User: The target is LALA0S01e03356g1_1, from Lachancea.

Target sequence: MVKTVQRTIENPLGSPIHVLLAQPESDVNTSKSPISMVISTAANPANQSLLCYVYAVPTSTDVLSTVLTDTTDDTVRETAVRISKLCAKKSGKPFYLTIASDGGPNKMNVDQLLLCKECVSLIDKE

Starting minibinder sequence: QRTRREILDRAERILRGFRGMGEAELFAESLYNIFRNNAERTSLRGAEAFADQLQDLLEWYRSN

Predicted complex (target, then binder):
Amino acid sequence: MVKTVQRTIENPLGSPIHVLLAQPESDVNTSKSPISMVISTAANPANQSLLCYVYAVPTSTDVLSTVLTDTTDDTVRETAVRISKLCAKKSGKPFYLTIASDGGPNKMNVDQLLLCKECVSLIDKE
Amino acid sequence: QRTRREILDRAERILRGFRGMGEAELFAESLYNIFRNNAERTSLRGAEAFADQLQDLLEWYRSN
Repeated sequence: MVKTVQRTIENPLGSPIHVLLAQPESDVNTSKSPISMVISTAANPANQSLLCYVYAVPTSTDVLSTVLTDTTDDTVRETAVRISKLCAKKSGKPFYLTIASDGGPNKMNVDQLLLCKECVSLIDKE
Repeated sequence: QRTRREILDRAERILRGFRGMGEAELFAESLYNIFRNNAERTSLRGAEAFADQLQDLLEWYRSN
């Protein structure tokens, strides 16, 4: 079985934030099984704009990340990279992050620290 | 030389492997729709990574 989780995070700065997560069950420890997360402010899942897409891979000393779909909003990019690196580090697994919205491709009004803390809390520790 | 659309067509074929997997299928469909509807914003490298992401998920679901 694969574990999927959906969370809605109350966002004091704007629309509620929806997090979808697919990760291996906690009792199956495979270091190469990637984790997939979607962060979205879209109320209608059928109508979403892609803001940012990041891949992160933990190493023995660091976490490497690459932005696969970039954004002109520096805050969104920095938040995406930070979340991706922390989740990859905590899980010890490769990590894919997709950020989407129901607005234009460059807008997400969110408390970075709150979002990061909430997303990392969903990740099973290595 | 592949286009982003051709790569996303490959991802759609991978998506069909999720048929009958319940929540896994719904997750994969939601993710695929985000990228398919925004293909012009995804680089060739990004589109290939997305197809790889779906393949890795499918292999994980099939093994469990």

All structures and binding changes here come from a computational model that assesses predicted interfaces, not from measurement.

In the first trial, what happens on mutating binder Gln53 to Thr?

Expert: The mutation is predicted to be strongly deleterious, so the starting design remains the current lead. Gln53, in the binder's third helix, hydrogen bonds to target Ser36 and Tyr53 and rests against target Tyr96. Threonine may be too short to reach them, though the variant has no reliably modelled complex to confirm this.

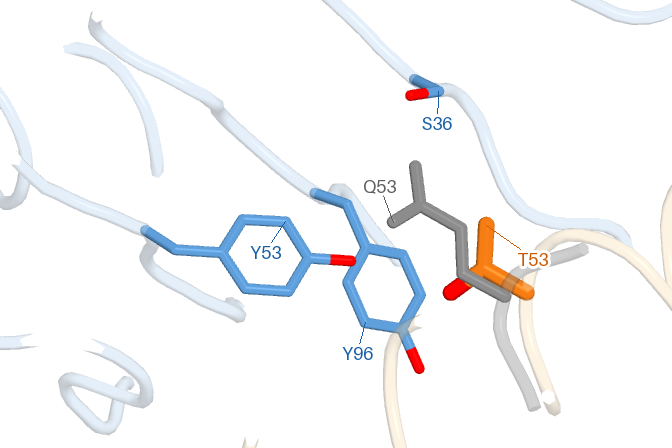
Gln53 to Thr, with the old side chain in gray, the new one in orange, and target Ser36, Tyr53 and Tyr96 in blue. Each close-up shows one of several predicted models, with close polar atoms joined by dashes; the description keeps to bonds found in a majority of the models.

User: What about binder Asn38 to Ile together with Leu57 to Arg?

Expert: Predicted binding diminishes sharply, and the pair is dropped. Asn38, in the second helix, hydrogen bonds to the backbone of target Gln48 and Leu50, which an isoleucine side chain cannot do. Leu57, in the third, lies against target Ser36, where arginine would add length and charge. No dependable binding arrangement emerges, and either mutation could be responsible.

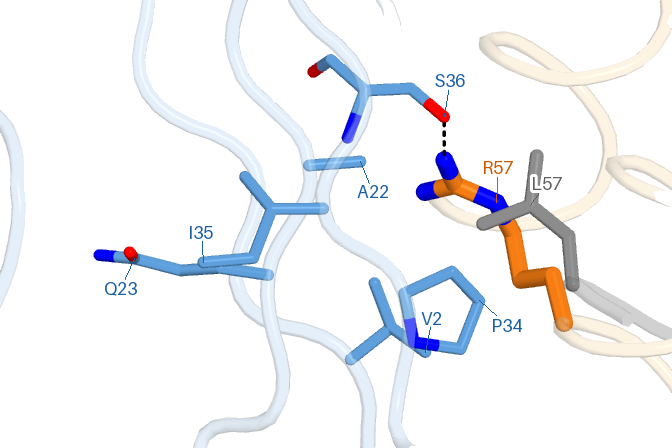
Leu57 to Arg, with target Val2, Ala22, Gln23, Pro34, Ile35 and Ser36.

User: How does binder Phe35 to Leu fare?

Expert: It is predicted to be deleterious and is not kept. From the second helix, Phe35 contacts target Leu50, Tyr53 and Thr98, whereas leucine makes no consistent contact. Binder Leu31 also shifts from target Thr98 to Val38. The patch seems to need the ring's reach as well as its hydrophobicity.

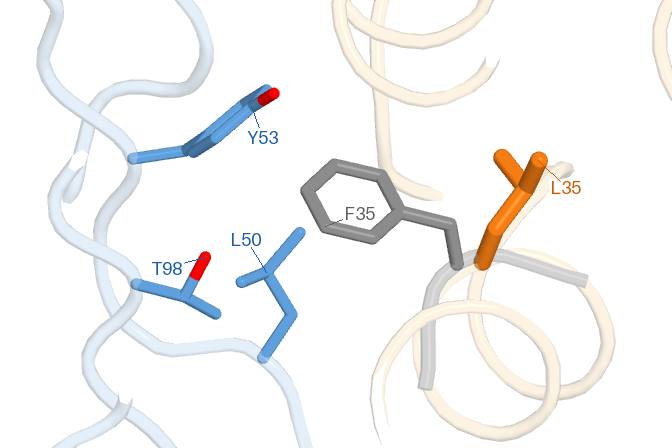
Phe35 to Leu, beside target Leu50, Tyr53 and Thr98.

User: And binder Ile34 to Met with Asp56 to Ser?

Expert: Together they are predicted to diminish binding greatly, so the current lead stands. In the second helix, methionine keeps isoleucine's contacts with target Gln48 and Thr98 but loses Leu50 and Ala100, while binder Leu31 and Phe35 both lose target Thr98. In the third, serine touches target Pro34 as aspartate does. Disturbed packing around position 34 is a plausible cause, but neither mutation is tested alone.

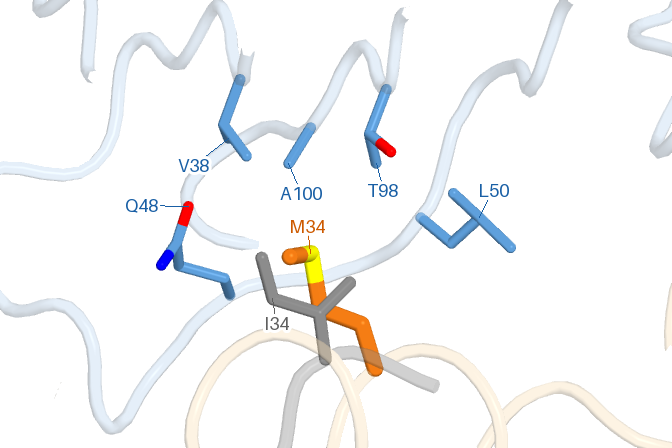
Ile34 to Met, with target Val38, Gln48, Leu50, Thr98 and Ala100.

User: What does binder Gln53 to Val do?

Expert: This trial is predicted to be highly deleterious, and glutamine stays. The variant cannot be placed on the target with confidence. Valine has no polar group for target Ser36 and Tyr53, and since polar threonine also fares badly, glutamine's length probably matters along with its amide.

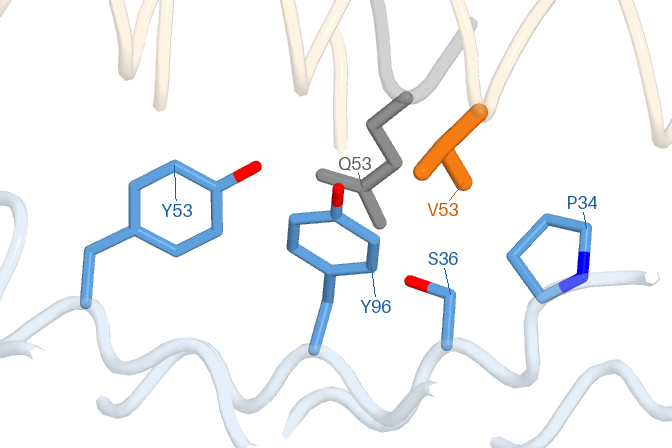
Gln53 to Val, near target Pro34, Ser36, Tyr53 and Tyr96.

User: What comes of binder Gly46 to Ala?

Expert: It is predicted to boost binding, and the variant becomes the current lead. Glycine, early in the third helix, only grazes target Tyr53 and Leu68, while alanine sets a methyl group against that leucine. The gain may reflect both this nonpolar contact and alanine's greater preference for helices.

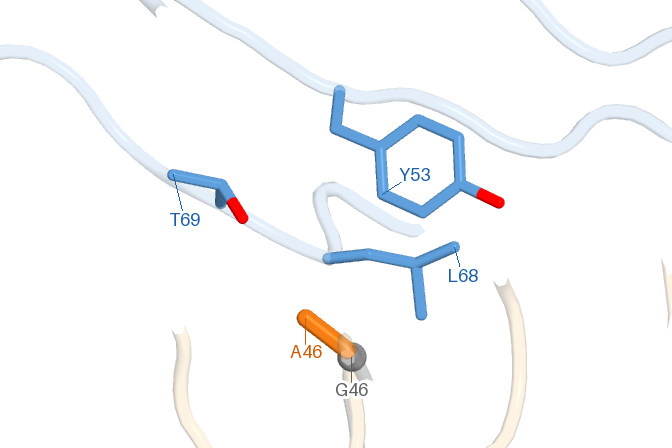
Gly46 to Ala, with target Tyr53, Leu68 and Thr69.

User: How about binder Tyr61 to Ala?

Expert: The mutation is predicted to be beneficial and joins Ala46 in the current lead. Tyrosine, late in the third helix, contacts target Val2 and hydrogen bonds to target Thr4, whereas alanine just brushes target Met1 and Val2. However, binder Glu23 now packs against target Thr4, binder Leu57 meets target Val2, and binder Ser63 forms a backbone-to-backbone hydrogen bond with target Met1. Removing the ring may let the binder settle against the target's N-terminus.

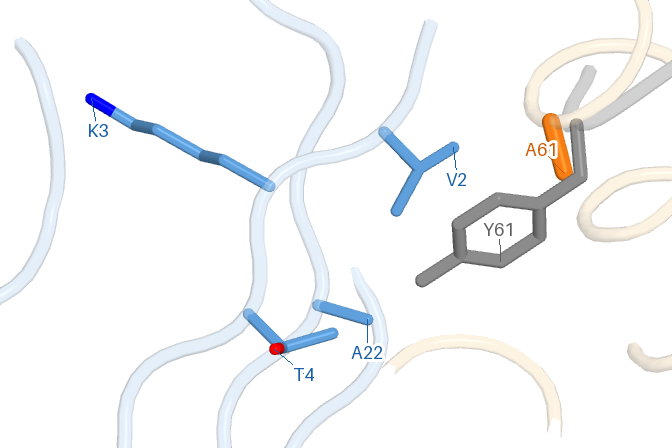
Tyr61 to Ala, alongside target Val2, Lys3, Thr4 and Ala22.

User: What is the effect of binder Ile34 to Tyr?

Expert: Binding is predicted to diminish steeply, so isoleucine is retained. Tyrosine trades target Gln48 for Pro45 and adds hydrogen bonds to the backbone of target Ser49 and Leu50. Meanwhile, binder Leu31 loses target Thr98, binder Phe35 loses target Leu50, and binder Ser63 loses its bond to target Met1. The bulky ring apparently costs more elsewhere than its new bonds return.

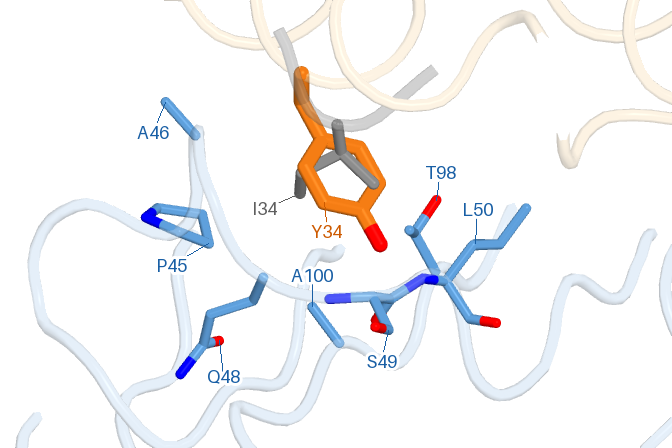
Ile34 to Tyr, among target Pro45, Ala46, Gln48, Ser49, Leu50, Thr98 and Ala100.

User: What if binder Ala47 to Leu is paired with Trp60 to Met?

Expert: A boost in binding is predicted, and both third-helix mutations enter the current lead. Tryptophan touches target Thr30 and Ser33. Methionine lies against target Val2, Gln23, Pro24 and Ser33 and keeps the backbone hydrogen bond to target Met1. Position 47 has no lasting target contact either way, and binder Arg41 and Arg45 lose contacts with target Leu50 and Leu68, respectively. Flexible methionine may fit this surface better, but leucine could help within the binder, so the credit cannot be assigned.

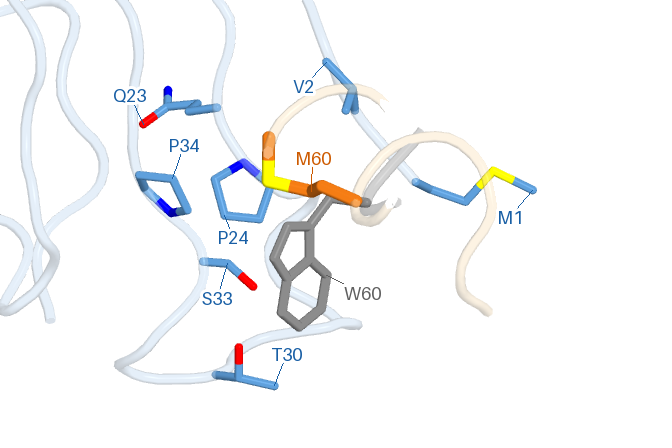
Trp60 to Met, with target Met1, Val2, Gln23, Pro24, Thr30, Ser33 and Pro34.

User: How does binder Asn38 to Asp compare?

Expert: It is predicted to be neutral and is not carried forward. The similarly shaped aspartate still sits against target Ser49 and Leu50 and bonds to the latter's backbone. It loses the bond to the backbone of target Gln48, but binder Asn37 picks one up there, which may compensate.

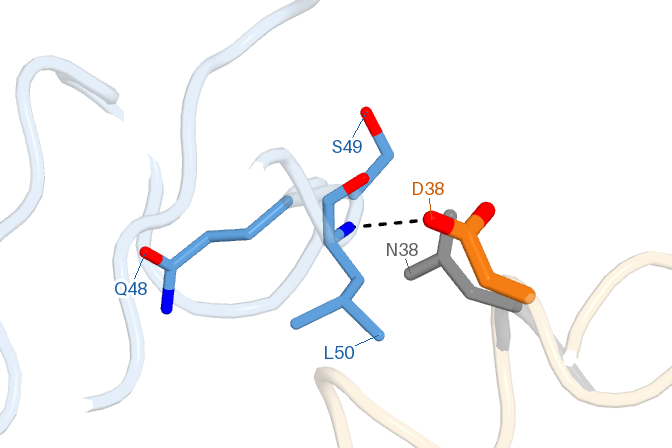
Asn38 to Asp, beside target Gln48, Ser49 and Leu50.

User: And binder Glu23 to Asn with Ala49 to Ser?

Expert: Predicted binding is about the same, leaving the current lead in place. In the second helix, asparagine loses glutamate's hydrogen bond to target Thr4 but still touches it. In the third, serine contacts target Leu68 as alanine does. Both positions seem tolerant, unless the effects cancel.

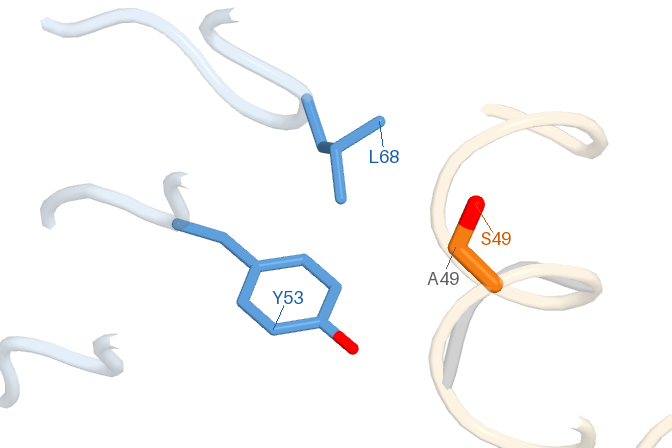
Ala49 to Ser, with target Tyr53 and Leu68.

User: What happens with binder Phe27 to Ile?

Expert: The prediction is neutral, and phenylalanine stays. Its ring extends from the second helix across target Leu20, Leu21, Ala22, Ser36 and Val38, while isoleucine meets target Thr4 and Leu20. Binder Leu31 takes up target Val38, though the contacts do not fully explain why losing the ring costs so little.

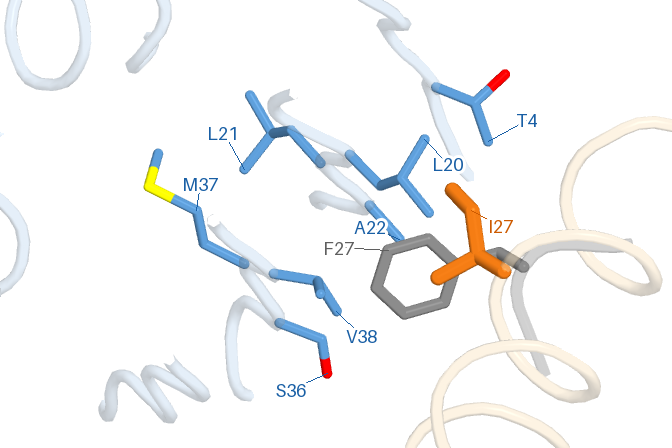
Phe27 to Ile, with target Thr4, Leu20, Leu21, Ala22, Ser36, Met37 and Val38.

User: What about binder Asp52 to Arg?

Expert: Reversing this charge is predicted to be neutral, so it is not adopted. Either side chain only skims target Tyr96 from the third helix, which suggests a peripheral position. A new hydrogen bond between binder Ser63 and target Asn29 brings no evident benefit.

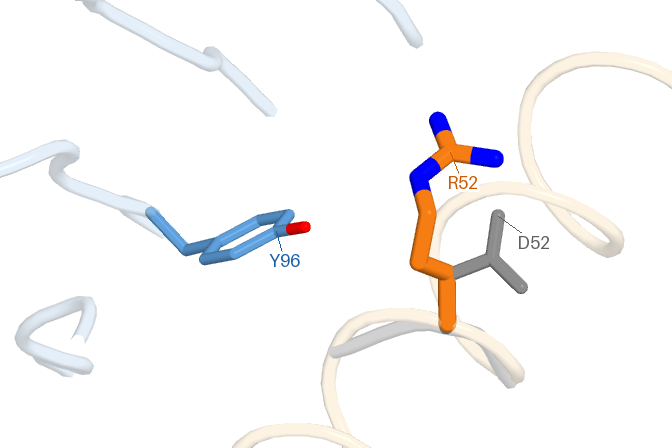
Asp52 to Arg, near target Tyr96.

User: How do binder Phe50 to Trp and Leu57 to Asn fare together?

Expert: They are expected to leave binding essentially unchanged, and neither is kept. Like phenylalanine, tryptophan in the third helix leans on target Tyr53 and hydrogen bonds to it through the binder backbone. Asparagine replaces leucine's glancing contacts with a hydrogen bond to target Ser36. Binder Asn37 and Asn38 lose bonds to the backbone of target Ala46 and Leu50, respectively, so gains and losses may balance.

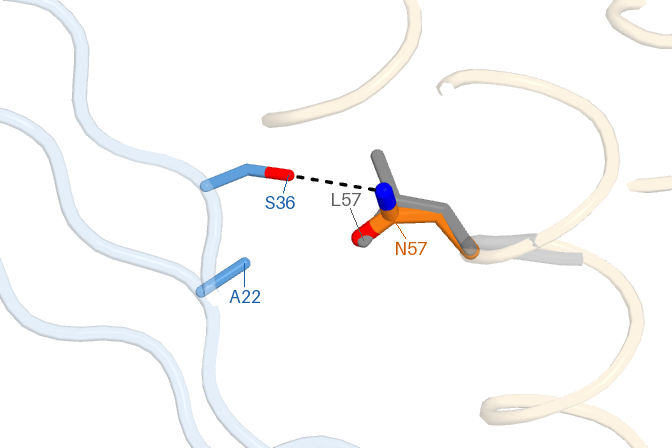
Leu57 to Asn, with target Ala22 and Ser36.

User: What does binder Glu23 to Ser do?

Expert: This mutation is predicted to be neutral, and the current lead holds. Serine preserves both the packing and the hydrogen bond with target Thr4, suggesting that glutamate's length and charge are dispensable.

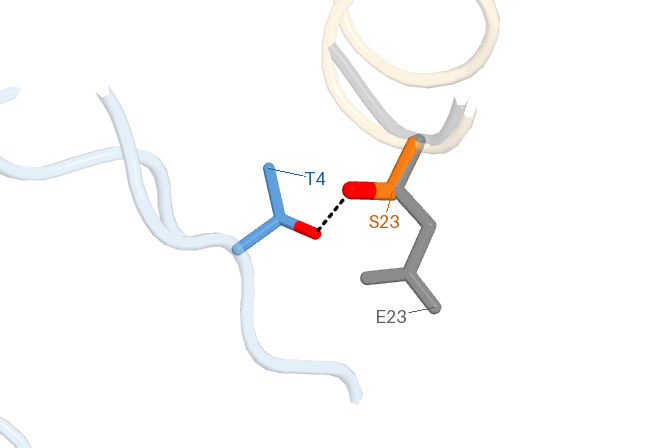
Glu23 to Ser, beside target Thr4.

User: And binder Ala61 to Ser?

Expert: No real change in binding is predicted, so alanine remains. Both small residues make only faint contact with target Met1 and Val2, which may be why the hydroxyl matters little. Binder Met60 exchanges target Gln23 for Pro34.

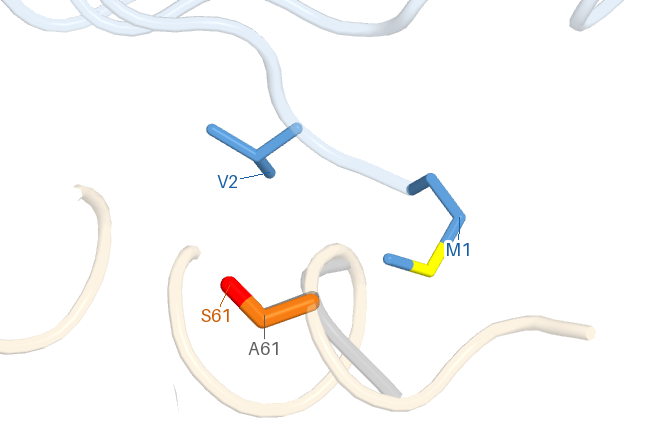
Ala61 to Ser, with target Met1 and Val2.

User: What comes of binder Asp56 to Gln?

Expert: It is predicted to be neutral and is left out. Glutamine keeps the contact with target Pro34 and adds a hydrogen bond to target Tyr96. That bond may do little more than replace bonds to water.

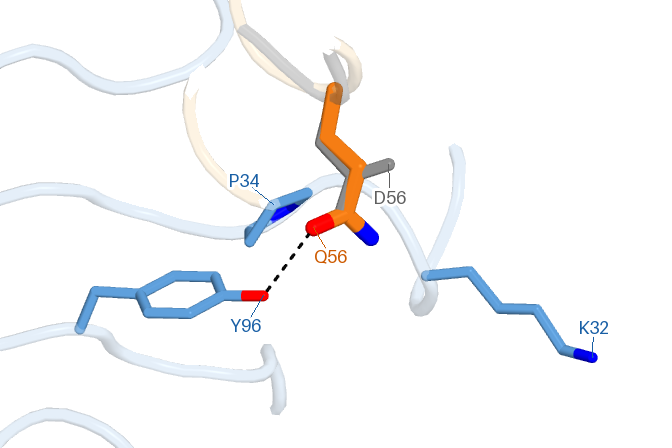
Asp56 to Gln, near target Lys32, Pro34 and Tyr96.

User: Which design is best overall?

Expert: It is the current lead, which carries Gly46 to Ala, Ala47 to Leu, Trp60 to Met and Tyr61 to Ala. It is predicted to bind far better than the starting design, and its interface is modelled with confidence.

Final sequence: QRTRREILDRAERILRGFRGMGEAELFAESLYNIFRNNAERTSLRALEAFADQLQDLLEMARSN

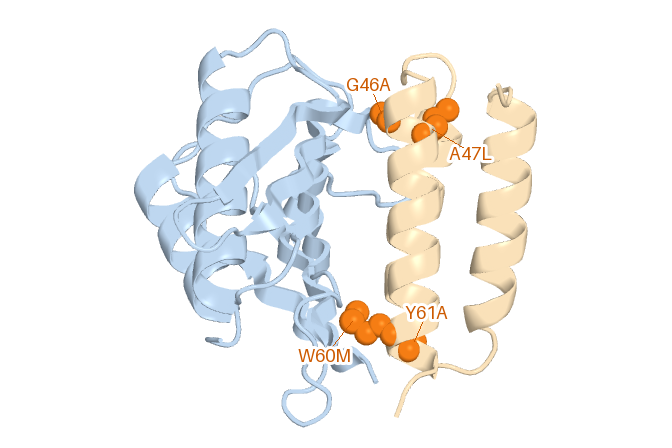
The whole final complex, with the target in pale blue, the binder in pale orange and side chains that differ from the start as orange spheres.

User: What does this target want from a binder?

Expert: The predictions favor a hydrophobic face on the second helix, with binder Ile34 and Phe35 against target Leu50 and Thr98, and Phe or Ile at position 27 against target Leu20. They also favor well-placed polar groups: binder Gln53 reaching target Ser36 and Tyr53, and Asn or Asp at position 38 bonding to the backbone of target Leu50.

Along the binder's third helix, they favor alanine at 46 against target Leu68 and a small residue at 61. An aromatic ring at 50 lies against target Tyr53, and binder Met60, tested only together with Leu47, fits beside target Val2 and Pro24. Binder positions 23, 52 and 56 appear more forgiving.

The predictions argue against short branched residues at binder position 53, leucine at 35, and tyrosine at 34 or 61. They also disfavor binder Met34 with Ser56, and Ile38 with Arg57. An added hydrogen bond is no guarantee of better predicted binding, especially when it disturbs the packing around target Leu50 and Thr98.